# Substitutions in a nanobody against a PIN-domain nuclease

The target is a putative bacterial nuclease with a PIN domain, possibly part of a toxin-antitoxin system. The site is a mostly helical surface mixing charged and hydrophobic side chains, with contributions from strands and a loop.

Target sequence: MKLLLDQNLSRRLLPVLEEAFPGSRHVVQLGMEQASDIAIWEYAAANDFVIATRDRDFLERSVLLGHPPKILQIRLGNCGVQAVADLLLRHRVVLGEFGVDPDKAYLLLP

Starting nanobody: QVQLVESGGGLVQAGGSLRLSCAASGRTFNIRIMGWFRQAPGKERESVAAISSDGIVLHYADSVKGRFTISRDNSKNTVYLQMNSLKPEDTAVYYCAAAARISRRYGLYEVYWGQGTQVTVSS

Predicted starting complex, target first:
């Protein structure tokens, strides 16, 4: 499972996540830091990314439109990069199962 | 607790236009997204277009881009689908759908569906 990190998550997560989620990218690396949510959605679907985000906009799209792409909603409040990394690594098995489940379009963490 | 009523379907010649309406009633303040789906005989239902409660267009199917326009009337909880340059392939039952937030804390949503309105495009 590879993640596409939205602008509201730090690209500093990528080195920490490299082993657990190989192939993960940040929208800045793709030149998409100013891209619309529609463009990010379409790119993720076409390239087999799971969108990771703090914002509810992708989740709400997923409720009506389904997957692809799958959506990972991060519900941590004011927290640093390490707290988000620890959350993701702690749930590595659940995220692996989510990534391959054809019946699940989104997942909320924690 | 949300009811959706579609209208505006019918029979039209290829190249023609129709405008579908979907009026939402009941607990509409929780609606986050509304959209149009369609199902042709023997096919799975597919998404056509979607718009947020704030009026931001979220989606068009590739097959309808440039021909269909989704819009909403903020004052009436009504969503429209303007269908131009209609093709026989657009023949389907069109369904309105709405996603409403049930619980912000738990991220729970429910999807409500209308009864459907038939669109038939003859050659």
């Amino acid at each position: 499972m590879k993640l596409l990190l939205d602008q509201n998550l730090s690209r500093r997560l990528l080195p920490v996540l490299e082993e657990a989620f190989p192939g993960s990218r940040h929208v800045v690396q793709l030149g998409m830091e100013q891209a619309s949510d529609i463009a990010i959605w379409e790119y993720a679907a076409a390239n087999d990314f799971v969108i990771a985000t703090r914002d509810r906009d992708f989740l709400e799209r997923s409720v009506l439109l389904g997957h692809p792409p799958k959506i990972l909603q991060i519900r941590l409040g004011n927290c640093g990069v390490q707290a988000v990394a620890d959350l993701l690594l702690r749930h590595r098995v659940v995220l692996g199962e989510f990534g391959v489940d054809p019946d699940k379009a989104y997942l909320l963490l924690p | 607790q949300v009811q959706l009523v579609e209208s505006g379907g019918g029979l039209v010649q290829a190249g023609g236009s129709l405008r579908l309406s979907c009026a939402a009633s009941g607990r509409t303040f929780n609606i986050r997204i509304m959209g149009w789906f369609r199902q042709a005989p023997g096919k799975e239902r597919e998404s056509v277009a979607a718009i947020s409660s704030d009026g931001i267009v979220l989606h068009y199917a590739d097959s309808v881009k440039g021909r269909f326009t989704i819009s909403r009337d903020n004052s009436k909880n009504t969503v429209y689908l303007q269908m131009n340059s209609l093709k026989p392939e657009d023949t389907a039952v069109y369904y309105c759908a709405a996603a409403a937030r049930i619980s912000r804390r738990y991220g729970l949503y429910e999807v409500y569906w209308g009864q459907g309105t038939q669109v038939t495009v003859s050659s």

Nothing here is measured: every structure and outcome is a computed prediction. Numbering runs sequentially along each chain, without an antibody scheme.

The site centers on target R56, L59, E60, R61 and V63 through L65. Each variant makes one substitution in the parent sequence, meaning the best design so far.

## G107→L

Binder G107, in CDR3, only grazes target R56, R75 and L108. With leucine, predicted affinity rises, and the variant becomes the parent sequence.

L107 rests against target R56, L59 and R75, probably covering nonpolar surface that glycine leaves open, including the arginine stems. Elsewhere, binder A50 gains contact with target L65, and binder R104 loses a backbone hydrogen bond to target R56.

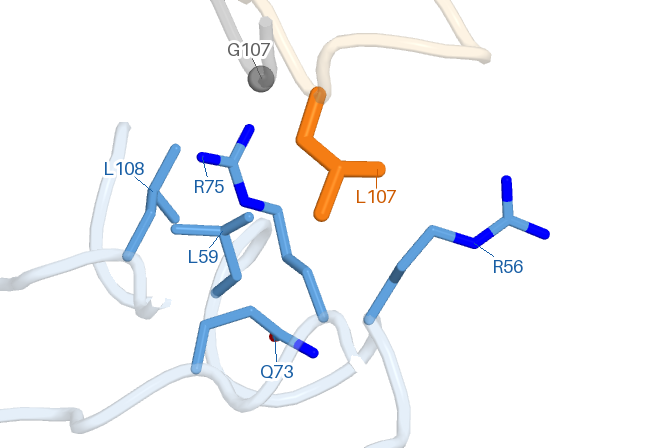
G107→L near target R56, L59, Q73, R75 and L108, with the old side chain gray, the new one orange and target residues blue. Only one of the repeated predictions is pictured each time, with dashes for its possible hydrogen bonds; only those that persist from model to model count as bonds in the text.

## Y109→E

Binder Y109, also in CDR3, lies against target L59, E60 and V63 and hydrogen-bonds to E60. Glutamate makes predicted affinity fall sharply.

The variant has no reliable pose. Losing the ring and putting negative charge beside target E60 could both contribute.

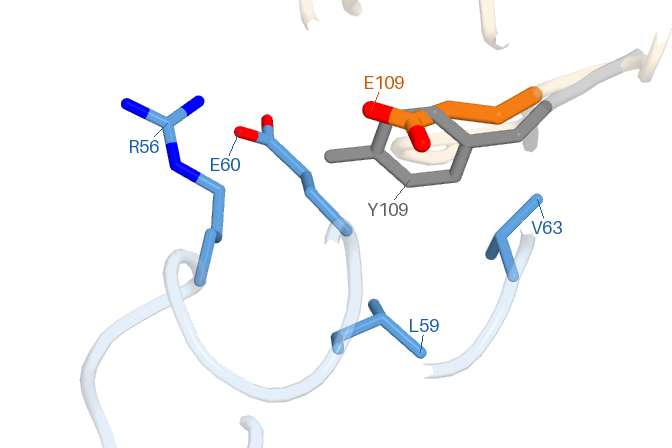
Y109→E laid onto the earlier pose, with target R56, L59, E60 and V63.

## A97→V

At the base of CDR3, binder A97 just brushes target L64. Predicted affinity falls steeply with valine.

The complex cannot be placed with confidence. One possibility is that this position has no room for a larger side chain.

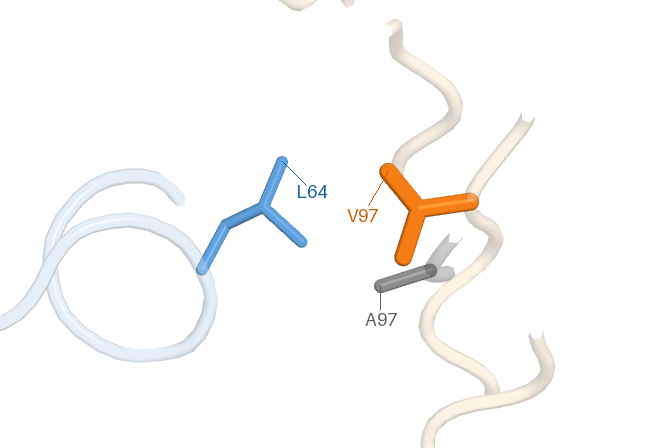
A97→V beside target L64.

## H59→F

Binder H59, in CDR2, sits against target L65. Phenylalanine leaves predicted affinity about the same, so histidine stays.

F59 makes the same contact, suggesting that either ring covers this leucine adequately.

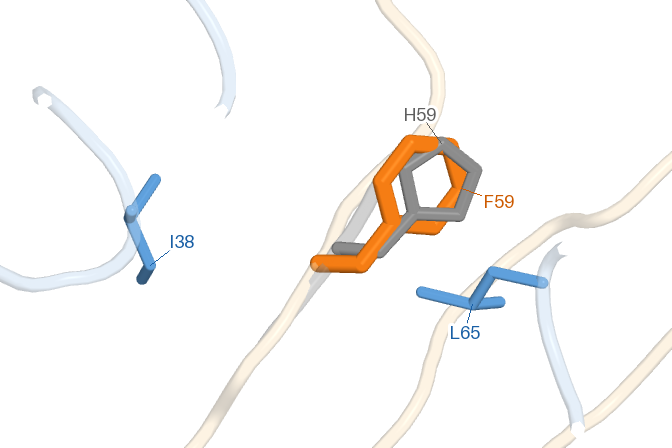
H59→F with target I38 and L65.

## R32→P

In CDR1, binder R32 leans on target E60 and forms a salt bridge with it. Proline brings a large fall in predicted affinity.

No dependable pose emerges. Proline cannot make the salt bridge, and its constrained backbone may also distort the loop.

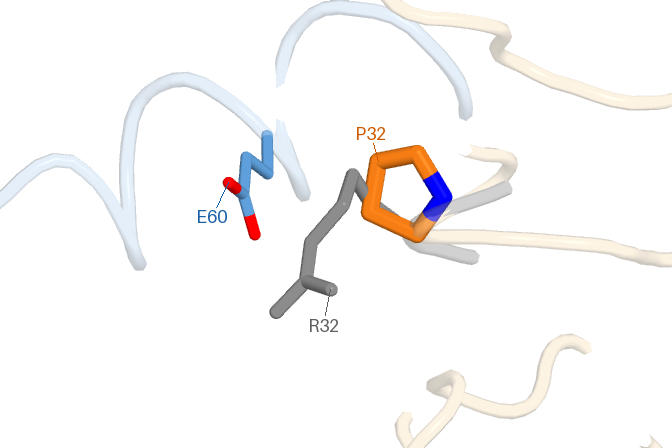
R32→P near target E60.

## A97→M

Methionine now replaces binder A97, with its light touch on target L64. Predicted affinity falls far below that of the parent sequence.

Again the pose is uncertain. Flexible methionine fares poorly just as branched valine does, pointing to size as the likely problem.

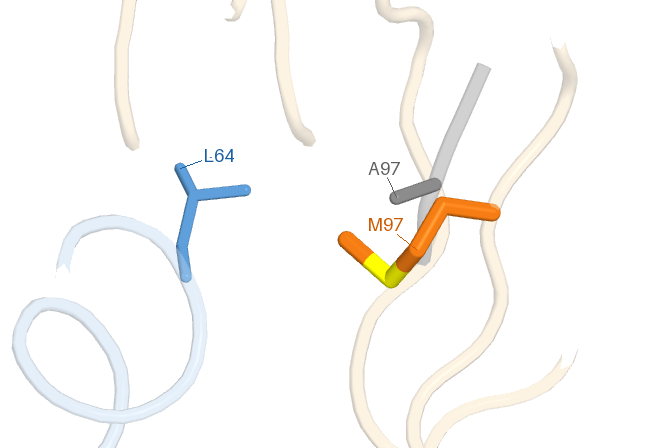
A97→M beside target L64.

## R104→D

Binder R104, in CDR3, holds its positive charge close to target R56. Aspartate makes predicted affinity rise and is carried forward alongside L107.

D104 forms a salt bridge with target R56, so the gain plausibly comes from turning repulsion into attraction. Binder L58 also acquires a backbone hydrogen bond to target R61, while binder A50 loses contact with target L65.

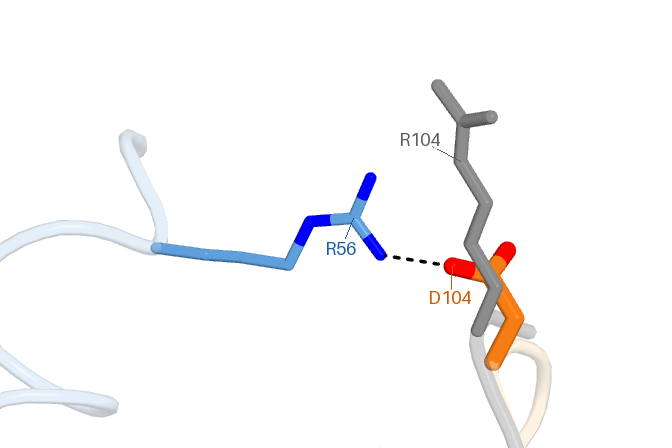
R104→D with target R56.

## L58→G

Binder L58, in CDR2, presses against target R61 and makes that backbone hydrogen bond. On changing to glycine, predicted affinity rises, and G58 joins the parent sequence.

Glycine only skims target I38, R61 and L65, while binder A99 gains contact with target L64. These contacts do not readily explain the gain. Perhaps a bulky hydrophobic group fits poorly beside the arginine.

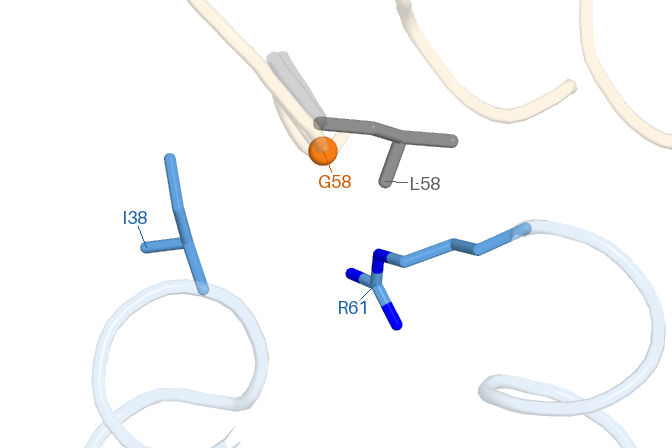
L58→G near target I38 and R61.

## I56→D

Binder I56, another CDR2 residue, has marginal contact with target R61. Predicted affinity is essentially unchanged with aspartate, which is not kept.

D56 remains peripheral and forms no salt bridge, and binder A99 loses contact with target L64. An opposite charge that is merely nearby seems to add little.

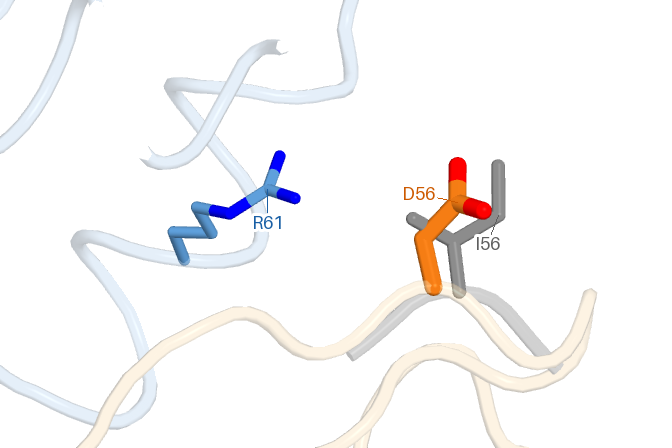
I56→D near target R61.

## Y109→F

Phenylalanine removes just the hydroxyl from binder Y109, which contacts target L59, E60 and V63. Predicted affinity falls.

The ring keeps all three neighbors, but the hydrogen bond to target E60 disappears. This is a clean indication that the hydroxyl contributes.

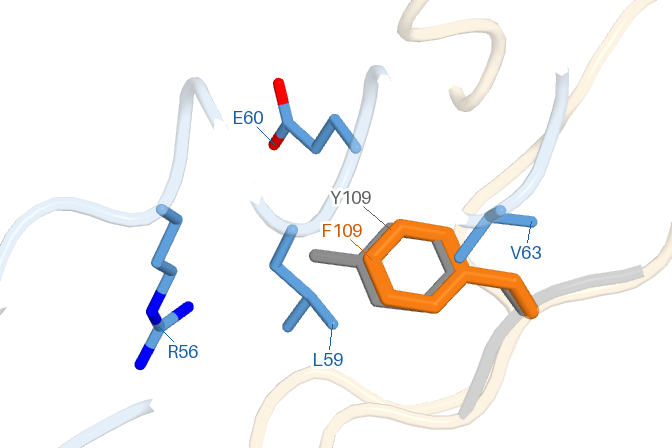
Y109→F among target R56, L59, E60 and V63.

## R32→N

Asparagine replaces binder R32, the salt-bridge partner of target E60. The result is a fall in predicted affinity, though a smaller one than with proline.

N32 still touches target E60 and hydrogen-bonds to it. A neutral partner apparently cannot fully replace the charge pair.

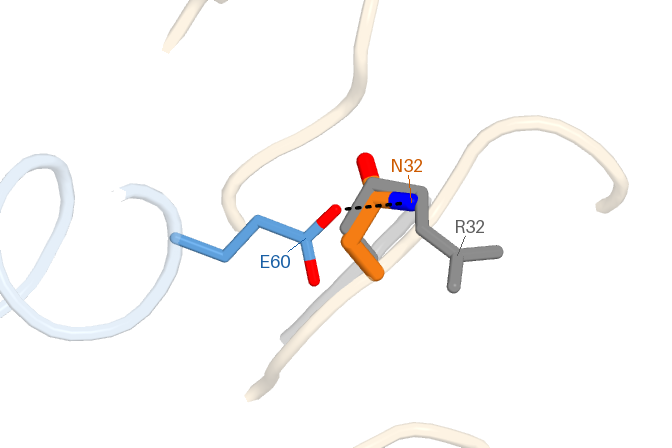
R32→N beside target E60.

## Y106→S

Binder Y106, in CDR3, makes only glancing contact with target R75 and L108. With serine, predicted affinity falls a long way.

S106 barely reaches target R56. Binder D104 loses its salt bridge to R56, and binder R105 loses its backbone hydrogen bond to target R75. The tyrosine may therefore support the loop shape that positions its neighbors.

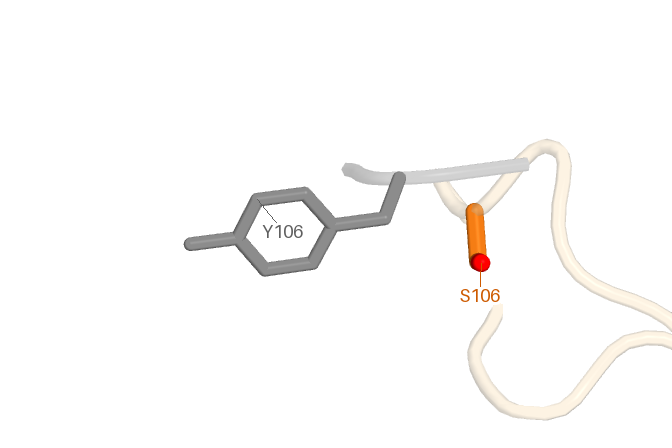
Y106→S with the old binder laid onto the new pose and no target residue close enough to draw.

## Y109→S

Serine keeps a hydroxyl at binder position 109 but removes the ring lying on target L59, E60 and V63. Predicted affinity falls heavily.

The nanobody adopts a different pose, with S109 touching target L65 and making a backbone hydrogen bond to target R61. Taken with the glutamate and phenylalanine variants, this suggests that the ring anchors the pose and the tyrosine hydroxyl reinforces it.

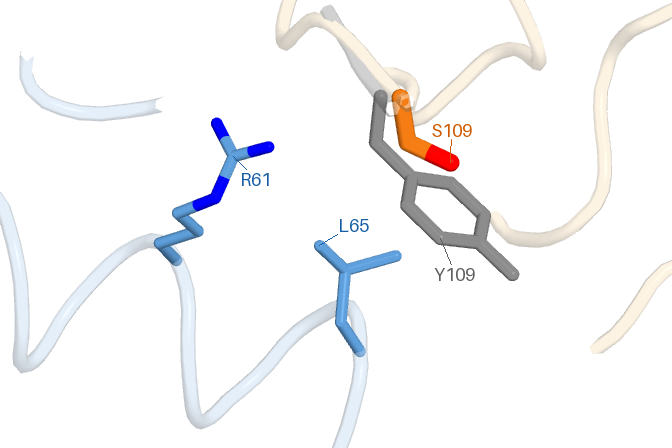
Y109→S with the old binder laid onto the new pose, showing target R61 and L65.

## G58→D

Binder G58 lightly touches target I38, R61 and L65. Predicted affinity holds level with aspartate, and glycine is retained.

D58 sits against target R61, making both a salt bridge and a backbone hydrogen bond. The cost of desolvating the charges may cancel their attraction. Since aspartate matches glycine, the earlier gain probably owes more to removing leucine than to glycine's flexibility.

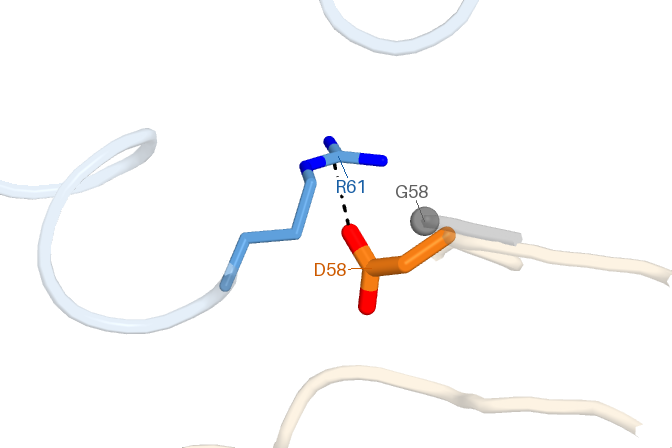
G58→D with target R61.

## V57→I

Binder V57, in CDR2, sits at the fringe of target I38 and R61. Isoleucine produces no clear change in predicted affinity and is not adopted.

The extra carbon leaves those contacts just as faint. Binder R105 loses its backbone hydrogen bond to target R75, with no evident net cost.

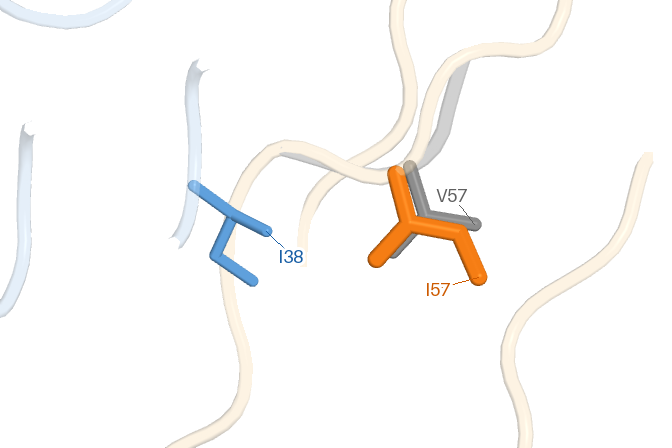
V57→I near target I38.

## R101→S

Binder R101, in CDR3, forms a salt bridge with target E60 but also lies near the like-charged target R56. Predicted affinity stays about even with serine, so arginine remains.

S101 only brushes target R56, and binder R32 now sits close to that arginine. Attraction and repulsion at position 101 may roughly balance, making the loss of both neutral.

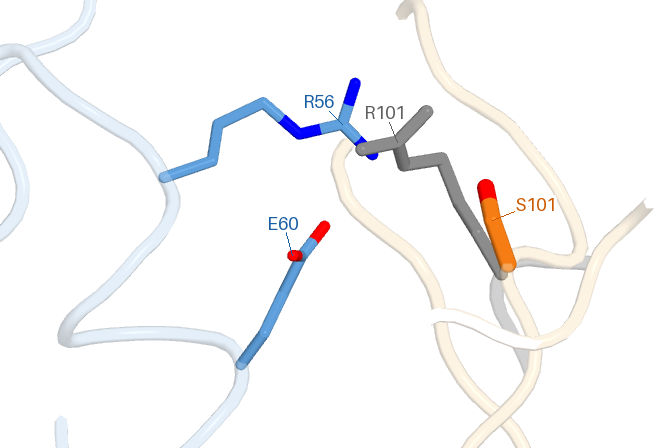
R101→S with target R56 and E60.

## A97→V with G58, D104 and L107

Valine again replaces binder A97, which grazes target L64, this time in the updated parent sequence. Predicted affinity falls sharply.

V97 does settle against target L64, but binder F37 loses its contact with that leucine, and binder R105 loses its backbone hydrogen bond to target R75. Added bulk seems to displace existing contacts, consistent with the other variants here.

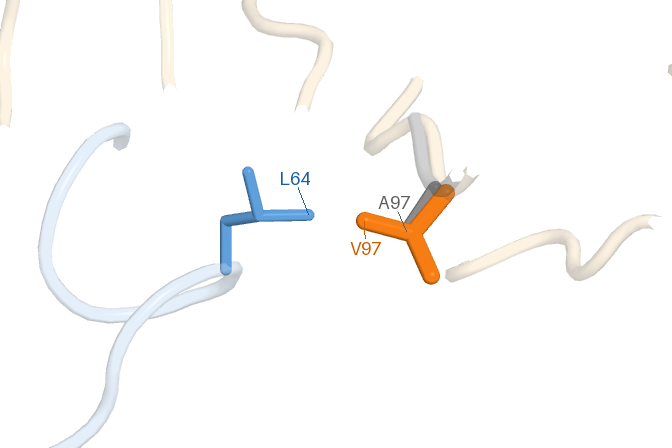
A97→V beside target L64.

## The resulting design

The best design combines G107→L, R104→D and L58→G. Its predicted affinity is far above that of the starting nanobody, and its interface is modelled with confidence.

Final sequence: QVQLVESGGGLVQAGGSLRLSCAASGRTFNIRIMGWFRQAPGKERESVAAISSDGIVGHYADSVKGRFTISRDNSKNTVYLQMNSLKPEDTAVYYCAAAARISDRYLLYEVYWGQGTQVTVSS

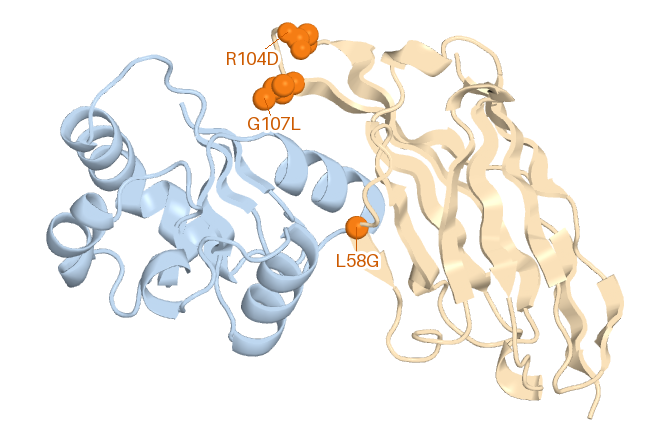
The whole final complex, with the target pale blue, the binder pale orange and side chains that differ from the start as orange spheres.

## What this target wants from a binder

The predictions favor hydrophobic coverage around target L59, with matched charges alongside. Binder Y109 supplies a ring against target L59 and V63 and a hydroxyl for E60, while binder L107 covers target L59, L108, R56 and R75. Target E60 is best served by positive binder R32, and target R56 by negative binder D104. Tyrosine is also favored at binder 106, probably as loop support.

Binder I33, F37, A50, H59 and A99 cover the target's V63 to L65 patch, and binder K65 pairs with target E42. Of these, only H59 is varied, and either ring serves. Binder positions 56, 57 and 101 tolerate the substitutions tried, while 58 does better with glycine or aspartate than with leucine.

The predictions argue against enlarging binder A97, removing the tyrosine at 106 or 109, giving up the charge at 32, or facing target R56 with arginine at 104. An added contact or salt bridge does not by itself raise predicted affinity, so check what it displaces and how the rest of the interface responds.